# Nanobody side chains against an MPN domain protein

The target is an MPN domain-containing protein from the FCB group.

Target sequence: MDTVEVDTAAWERIEVHALKDYPEECCGLLIQTAEGDAVVHPCENIQNKLHEQDPETHPRTPKTAYRMDDLQVARVLKETEDAGGRLSVIYHSHIDCDAYFSEEDQNAAQFFGEPAYPGVTYLVVSVVDRKIENRKAFAWSDATSQFEEVPLKLV

Starting nanobody, numbered sequentially along the chain: QVQLQESGGGLVQAGGSLRLSCAASGSIDDFTFLDWDRQAPGKQRELVATITTLSIIFYADSVKGRFTISRDNAKNTVYLQMNSLKPEDTAVYYCNAGLGFLPARSPNYWGQGTQVTVSS

Computed backbone of the complex, before any changes:
């Protein structure tokens, strides 16, 4: 698995977002434009709305789960396609625990046993006691048929 | 409000081909996905194929290699090319579309369906 590079300014935007939303999980998208620029798109975590509307179906709160707002995602993906860019990273934060890729994260990243978004890296940011504790990147491994941790480098 | 209309169904002999169309009354660019589903008599509805924004495509195992989904954004239409048809492909085919980040998606719009009948 090759090292995943994330632009330093993009990472700083992700940090700010994760700290702002603490103690709720943040989530969003990182786009590489056709010009080579990295653009961070913070998304609303609608998990609170889902939990409040139907706690039986959605028992987890945004302190332990996330779901990106559908309209925000749709607009970002459409703009990305129209401009010839690509989705490079999907990120979310973990609250008061380590950066890991849970079974739920694995399920949310796959469709019919394949990556839902081929070539996309998942970035998990650990926020503990209102401070960034760690960050880890996960990419699809054909060898194991699941997402596996990969080295991350800021550039 | 976007409406979806399927067309292209009909009667075909086994081994034959059909192309289904799903025409939208508005822009399909506003959806993150479009699915083709089918329902045979007495069976539950099943997913056949999905195409998403960024042109990510998935097929059910039963049709992989025989069916091809594609889209034409300028015509607001999604197609299902069905080749090497078998009697077990006989069903009403529906398109649906909506929003969501795969796999957790929310179909908001459904077509009325088009009948495909494959004779042996």
């Amino acid at each position: 698995m090759d090292t995943v590079e994330v632009d330093t300014a993009a990472w700083e935007r992700i940090e700010v977002h994760a700290l702002k939303d603490y103690p709720e999980e943040c989530c969003g998208l990182l786009i590489q434009t056709a010009e080579g620029d990295a653009v961070v798109h913070p998304c609303e975590n609608i998990q609170n709305k889902l939990h409040e509307q139907d706690p039986e179906t959605h028992p987890r709160t945004p302190k332990t789960a996330y779901r990106m707002d559908d309209l925000q995602v749709a607009r970002v993906l459409k703009e990305t396609e129209d401009a010839g860019g690509r989705l490079s990273v999907i990120y979310h934060s973990h609250i008061d625990c380590d950066a890991y890729f849970s079974e739920e994260d694995q399920n949310a990243a796959q469709f019919f046993g394949e990556p839902a978004y081929p070539g996309v890296t998942y970035l998990v940011v650990s926020v503990v006691d209102r401070k960034i504790e760690n960050r880890k990147a996960f990419a699809w491994s054909d060898a194991t048929s699941q997402f596996e941790e990969v080295p991350l480098k800021l550039v | 409000q976007v409406q979806l209309q399927e067309s292209g169904g009909g009667l075909v002999q086994a081994g034959g081909s059909l192309r289904l169309s799903c025409a939208a009354s508005g822009s399909i660019d506003d959806f993150t996905f479009l699915d083709w589903d089918r329902q045979a008599p007495g069976k539950q509805r099943e997913l056949v194929a999905t195409i998403t924004t960024l042109s990510i495509i998935f097929y059910a195992d039963s049709v992989k290699g025989r069916f091809t989904i594609s889209r034409d954004n300028a015509k607001n239409t999604v197609y299902l090319q069905m080749n090497s048809l078998k009697p077990e492909d006989t069903a009403v085919y529906y398109c649906n579309a909506g929003l969501g980040f795969l796999p957790a998606r929310s179909p908001n719009y459904w077509g009325q369906g088009t009948q495909v009948t494959v004779s042996s």

All structures and effects described here come from computation, with none measured in an experiment.

## The CDR2 and CDR3 contacts

Each mutant is built on and compared with the reference, the best design so far. The first, p.Phe58Gly, removes a CDR2 ring that rests against the target's loop residues Phe111, Glu114 and Ala116. It ranks worse. No reliable binding mode emerges, probably because glycine leaves that loop surface uncovered.

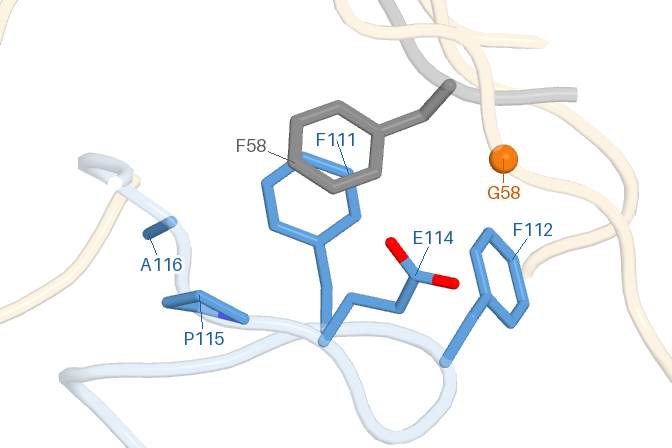
Close-up of p.Phe58Gly near target Phe111, Glu114 and Ala116, with the old side chain in gray, the new in orange and the target in blue. In every panel, a dashed line is a polar contact in that particular model; the description keeps to bonds found in a majority of the models.

In p.Leu54Pro/p.Leu99His, Leu54 starts out against the target's helical Glu81, also hydrogen bonding to it through the backbone, while Leu99 touches target Asp70 and Leu71. The pair is computed to be strongly unfavorable, and the model cannot place the nanobody with confidence. Proline has no backbone NH to donate and histidine is more polar than leucine, so either could be responsible.

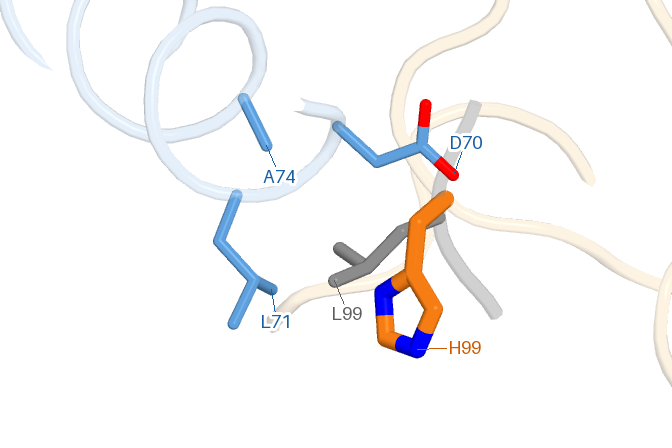
The p.Leu99His change beside target Asp70, Leu71 and Ala74.

Next comes p.Phe101Ser, at a CDR3 ring nestled among target Leu29, Val73, Leu77, Ile90 and Tyr117. This mutant ranks far worse and has no dependable pose. A small polar serine presumably cannot fill such a hydrophobic pocket.

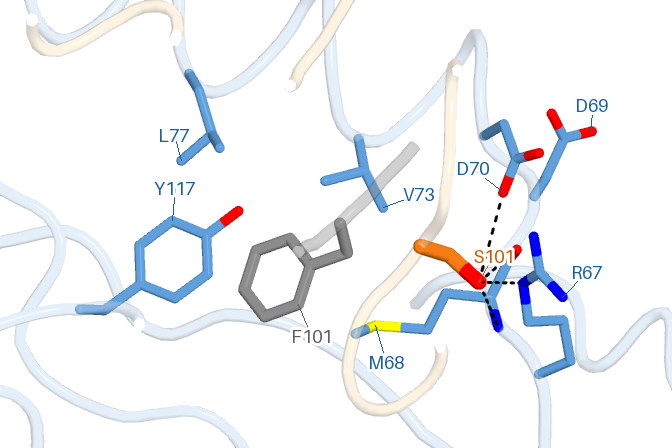
The p.Phe101Ser change with target Met68, Val73, Leu77 and Tyr117.

The mutant p.Leu54Tyr/p.Leu102Val changes the leucine at target Glu81 and another that lies against target Phe111 and Tyr117, with a backbone hydrogen bond to the latter. It is computed to be very unfavorable, leaving the docking uncertain. Tyrosine may be too bulky or valine too short.

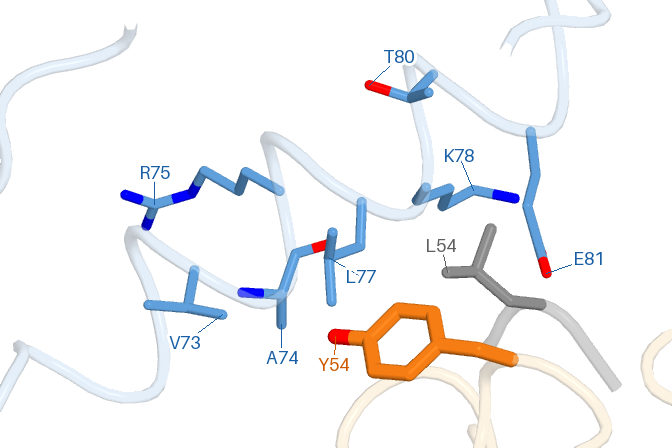
The p.Leu54Tyr change beside target Leu77, Lys78, Thr80 and Glu81.

With p.Ile56Thr, a side chain touching target Tyr117 and Pro118 becomes smaller and more polar. The result ranks much worse, without a trustworthy pose. The likely cost is nonpolar contact that this reference, at least, depends on.

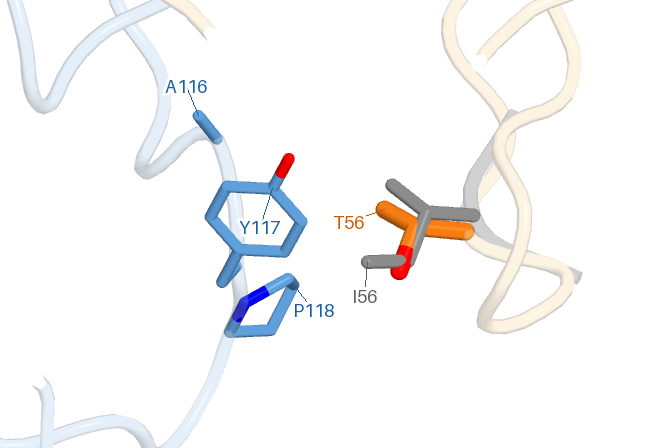
The p.Ile56Thr change near target Ala116, Tyr117 and Pro118.

In p.Leu54Val/p.Leu99Asp/p.Ser106Asp, the leucines facing target Glu81, Asp70 and Leu71 are replaced, along with a serine that has no stable partner. The combination is computed to be highly unfavorable, and no clear complex forms. Added negative charge near target Asp70 is a plausible cause, though the changes cannot be separated.

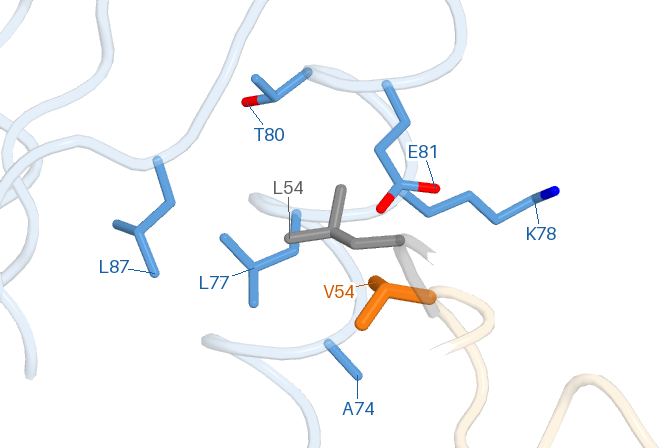
The p.Leu54Val change near target Leu77, Glu81 and Leu87.

The change p.Gly100Ser adds a side chain where the binder only grazes target Asp70. It ranks far worse, with no convincing placement. So faint a contact explains little, but CDR3 may need glycine's small size or backbone freedom here.

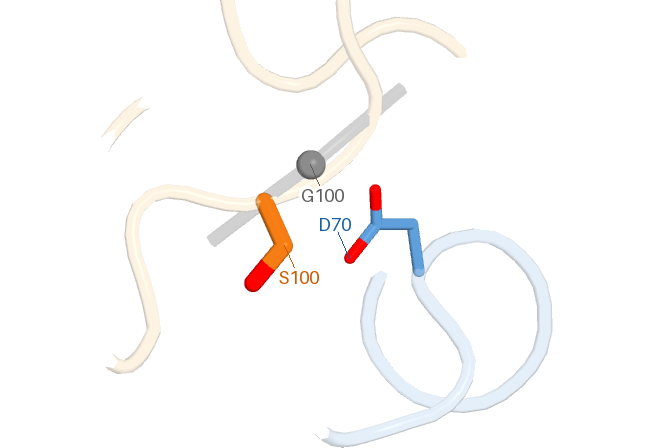
The p.Gly100Ser change next to target Asp70.

## CDR3 and CDR1 around the helices

In p.Ala104Tyr, the original alanine just brushes target Arg67. The change is computed to be strongly favorable and joins the reference. Tyr104 lies against both Arg67 and Ala108 of the target, and binder Thr53 gains contact with target Glu81. The broad ring probably covers surface beyond alanine's reach, and aromatic rings generally sit well against arginine.

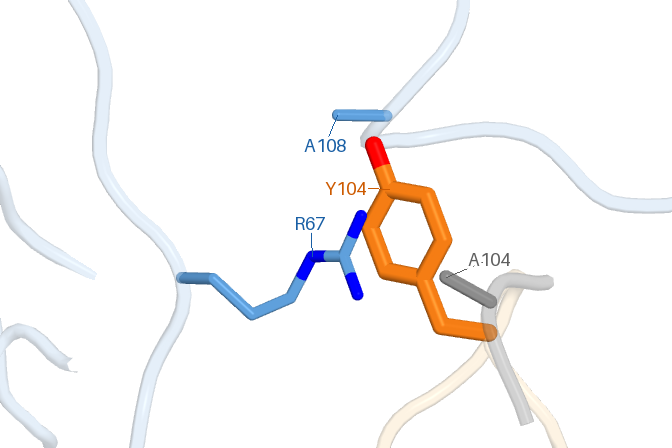
The p.Ala104Tyr change with target Arg67 and Ala108.

The pair p.Asp29Ser/p.Phe101Leu alters a CDR1 aspartate salt-bridged to target Lys78 and the ring in the hydrophobic pocket, where it now also meets target Met68. This mutant ranks better, and both changes are kept. Ser29 hydrogen bonds to Lys78, while Leu101 retains target Met68, Val73, Ile90 and Tyr117 but gives up Leu29 and Leu77. Binder Thr50 reaches target Phe111, and binder Leu54 loses its backbone bond to Glu81. Leucine appears to supply enough hydrophobic bulk, though the gain could come from either change.

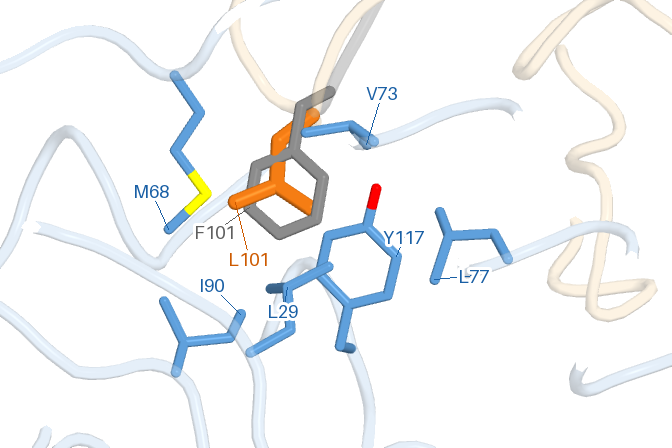
The p.Phe101Leu change among target Leu29, Met68, Val73, Leu77, Ile90 and Tyr117.

In p.Gly100Phe/p.Pro103Leu, the glycine skims target Asp70, Val73 and Tyr117, and the proline touches target Ala108. The mutant ranks much worse, and its pose is unresolved. Crowding at position 100 would agree with the serine result, but losing proline's rigidity could also disturb CDR3.

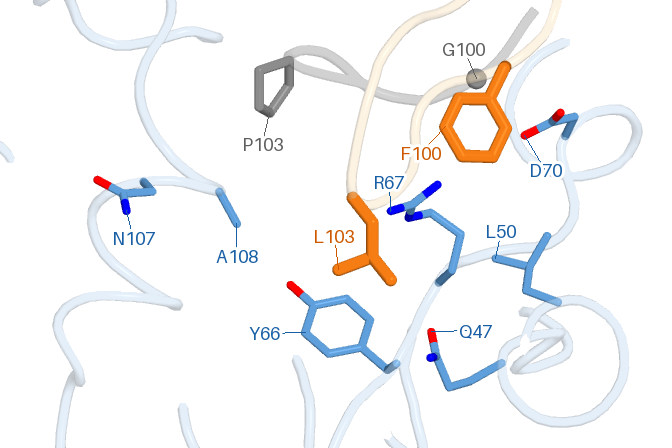
The p.Gly100Phe/p.Pro103Leu mutant laid onto the reference pose, near target Arg67, Asp70, Asn107 and Ala108.

Then p.Ser29Pro replaces the serine that hydrogen bonds to target Lys78. It is computed to be unfavorable. Pro29 makes no lasting contact, although binder Asp30 moves against Lys78 and Leu54 recovers its backbone bond to target Glu81. Position 29 seems to benefit from a polar group that can engage the lysine.

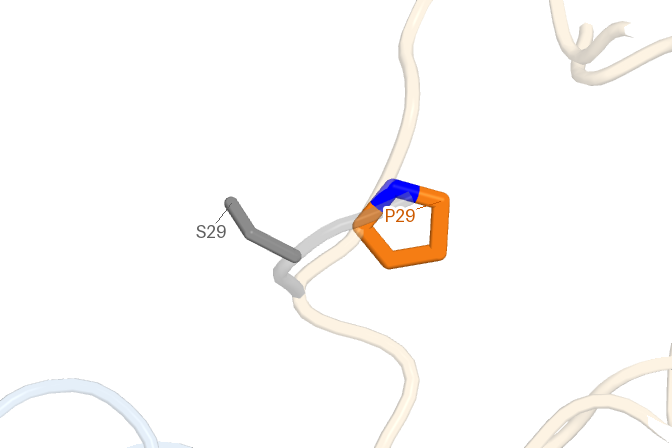
The p.Ser29Pro change, with the old binder laid onto the new pose and no target residue close enough to draw.

## CDR2 between the helix and the Phe111 loop

The mutant p.Leu54Pro/p.Phe58Tyr changes the leucine against target Glu81 and the ring against target Phe111, Phe112, Glu114 and Ala116. It ranks far worse. Pro54 shifts to target Tyr117, while Tyr58 keeps both phenylalanines and hydrogen bonds to the target backbone at Pro115 and Ala116. In the binder's framework, Lys64 loses its salt bridge to Glu114 and Leu47 its contact with Phe111. The new hydrogen bonds apparently cannot offset the damage, which may come from the proline.

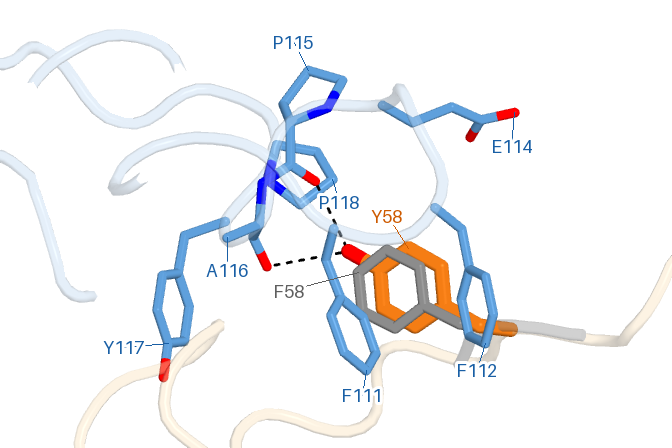
The p.Phe58Tyr change along the target loop from Phe111 to Pro118.

On its own, p.Leu54Ile swaps the leucine at target Glu81 for its isomer. This is computed to be unfavorable. Ile54 touches target Tyr117 instead, and the neighboring binder Thr53 loses target Leu77 and Glu81. Since size and hydrophobicity hardly change, shape is the likely issue: branching close to the backbone may ease CDR2 off the helix.

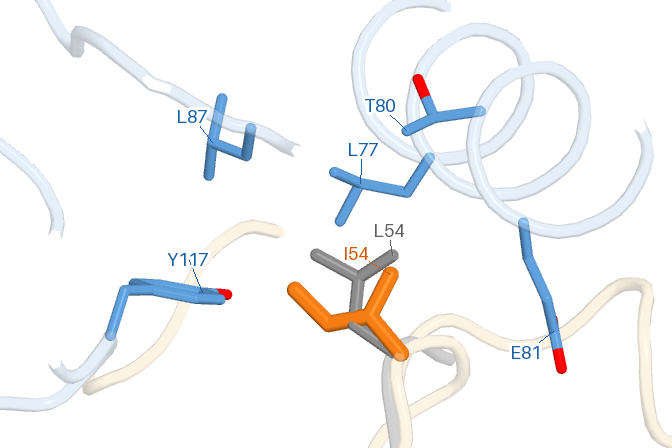
The p.Leu54Ile change near target Leu77, Glu81, Leu87 and Tyr117.

With p.Phe58Ser, the ring spanning target Phe111, Phe112, Glu114 and Ala116 gives way to a small polar group. The mutant ranks worse. Ser58 still meets the phenylalanines but not Glu114 or Ala116, and binder Leu54 picks up target Thr80. Like glycine, serine is probably too small to span the loop.

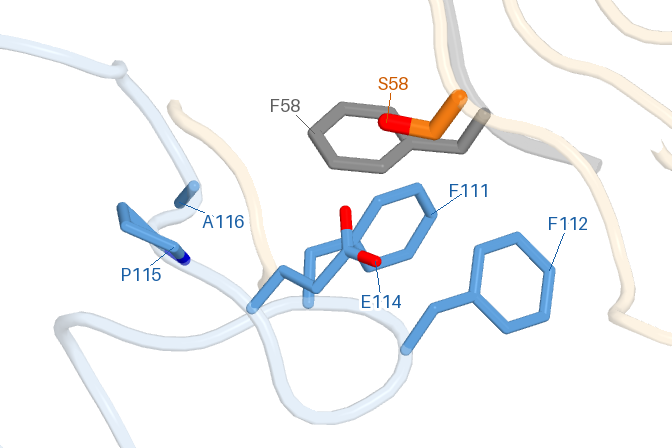
The p.Phe58Ser change beside target Phe111, Phe112, Glu114 and Ala116.

In p.Thr53Ile/p.Ile57Leu, the threonine touches target Leu77 and Glu81, whereas the isoleucine has no regular partner. The pair is computed to be favorable and becomes the reference. Ile53 lies along target Leu77 and Lys78, and Leu57 only brushes Glu114. Binder Asp30 forms a salt bridge with Lys78, and Leu54 moves from Glu81 to target Leu87 and Tyr117, while binder Arg71 loses its salt bridge to Glu81. A more hydrophobic fit along the helix may outweigh that loss, although neither change is tested alone.

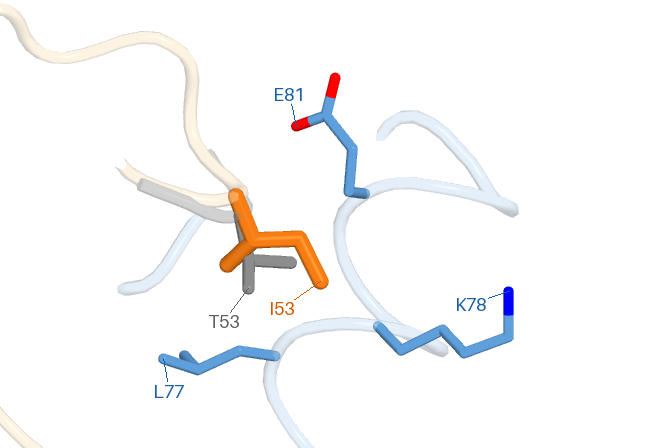
The p.Thr53Ile change against target Leu77, Lys78 and Glu81.

## Across CDR2 and CDR3

The mutant p.Ile53Thr/p.Leu101Phe/p.Tyr104Ala restores starting residues in place of Ile53 at target Leu77 and Lys78, Leu101 in the pocket, and Tyr104 at target Arg67 and Ala108. It ranks far worse. Phe101 regains target Leu29 and Leu77, and the binder's old links to Glu81 return. However, Ala104 reaches only Arg67, binder Ser29 and Asp30 lose their bonds to Lys78, and Leu54 leaves Leu87. Removing the tyrosine probably contributes, given its earlier effect alone.

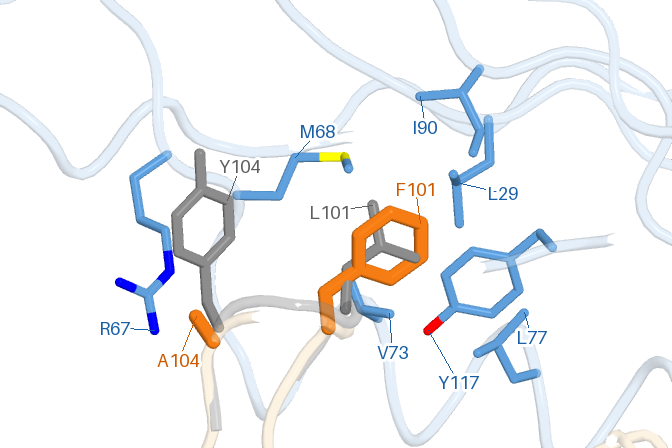
The p.Leu101Phe and p.Tyr104Ala changes with target Arg67, Met68, Val73, Leu77 and Tyr117.

In p.Ile56Thr/p.Phe58His/p.Pro107Ile, Ile56 touches target Tyr117 and Pro118, Phe58 covers target Phe111, Phe112, Glu114 and Ala116, and Pro107 has no consistent contact. The combination ranks better and is kept. His58 preserves the ring's contacts and adds hydrogen bonds to Glu114 and the Ala116 backbone. Thr56 retains only Pro118, and Ile107 stays clear of the target. Elsewhere, binder Ala60 meets target Phe112, Leu101 reaches target Leu29, and Ser106 hydrogen bonds to target Asp70. A polar ring plausibly suits this partly polar loop, but its share is not isolated. Since p.Ile56Thr alone was very unfavorable earlier, its effect seems to depend on its surroundings.

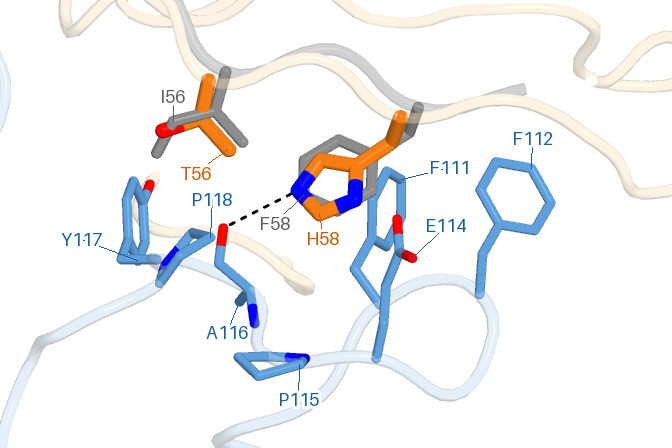
The p.Phe58His and p.Ile56Thr changes near target Phe111, Glu114, Ala116 and Pro118.

## The whole interface

This last mutant is the best overall, ranking far better than the start with a confidently predicted interface. It carries p.Asp29Ser/p.Thr53Ile/p.Ile56Thr/p.Ile57Leu/p.Phe58His/p.Phe101Leu/p.Ala104Tyr/p.Pro107Ile.

Final sequence: QVQLQESGGGLVQAGGSLRLSCAASGSISDFTFLDWDRQAPGKQRELVATITILSTLHYADSVKGRFTISRDNAKNTVYLQMNSLKPEDTAVYYCNAGLGLLPYRSINYWGQGTQVTVSS

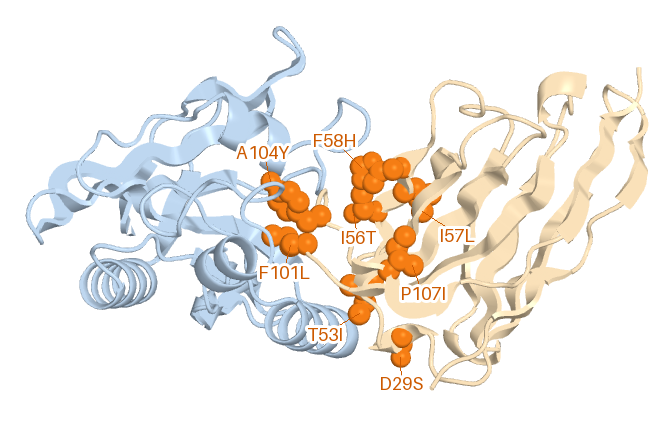
The final complex, with the target in pale blue, the binder in pale orange and side chains that differ from the start as orange spheres.

In CDR3, the predictions favor a sizable hydrophobic residue at 101 for the target's pocket around Val73, Ile90 and Tyr117, and tyrosine at 104 against target Arg67 and Ala108, the clearest single gain. Between them, binder Leu102 and Pro103 cover target Phe111, and glycine is preferred at 100.

In CDR2, they favor a ring at 58 across the target's Phe111 loop, with histidine in the best design, and hydrophobic Ile53 and Leu54 near target Leu77 and Leu87. Polar partners complete the modelled interface: binder Ser29 and Asp30 for target Lys78, Lys64 for target Glu114, and Ser106 for target Asp70.

The predictions argue against small residues at binder positions 58 and 101, a side chain at 100, proline at 29, and threonine at 56 as a lone change. Every mutant replacing Leu54 or Leu99 also ranks worse, although only p.Leu54Ile shows this in isolation.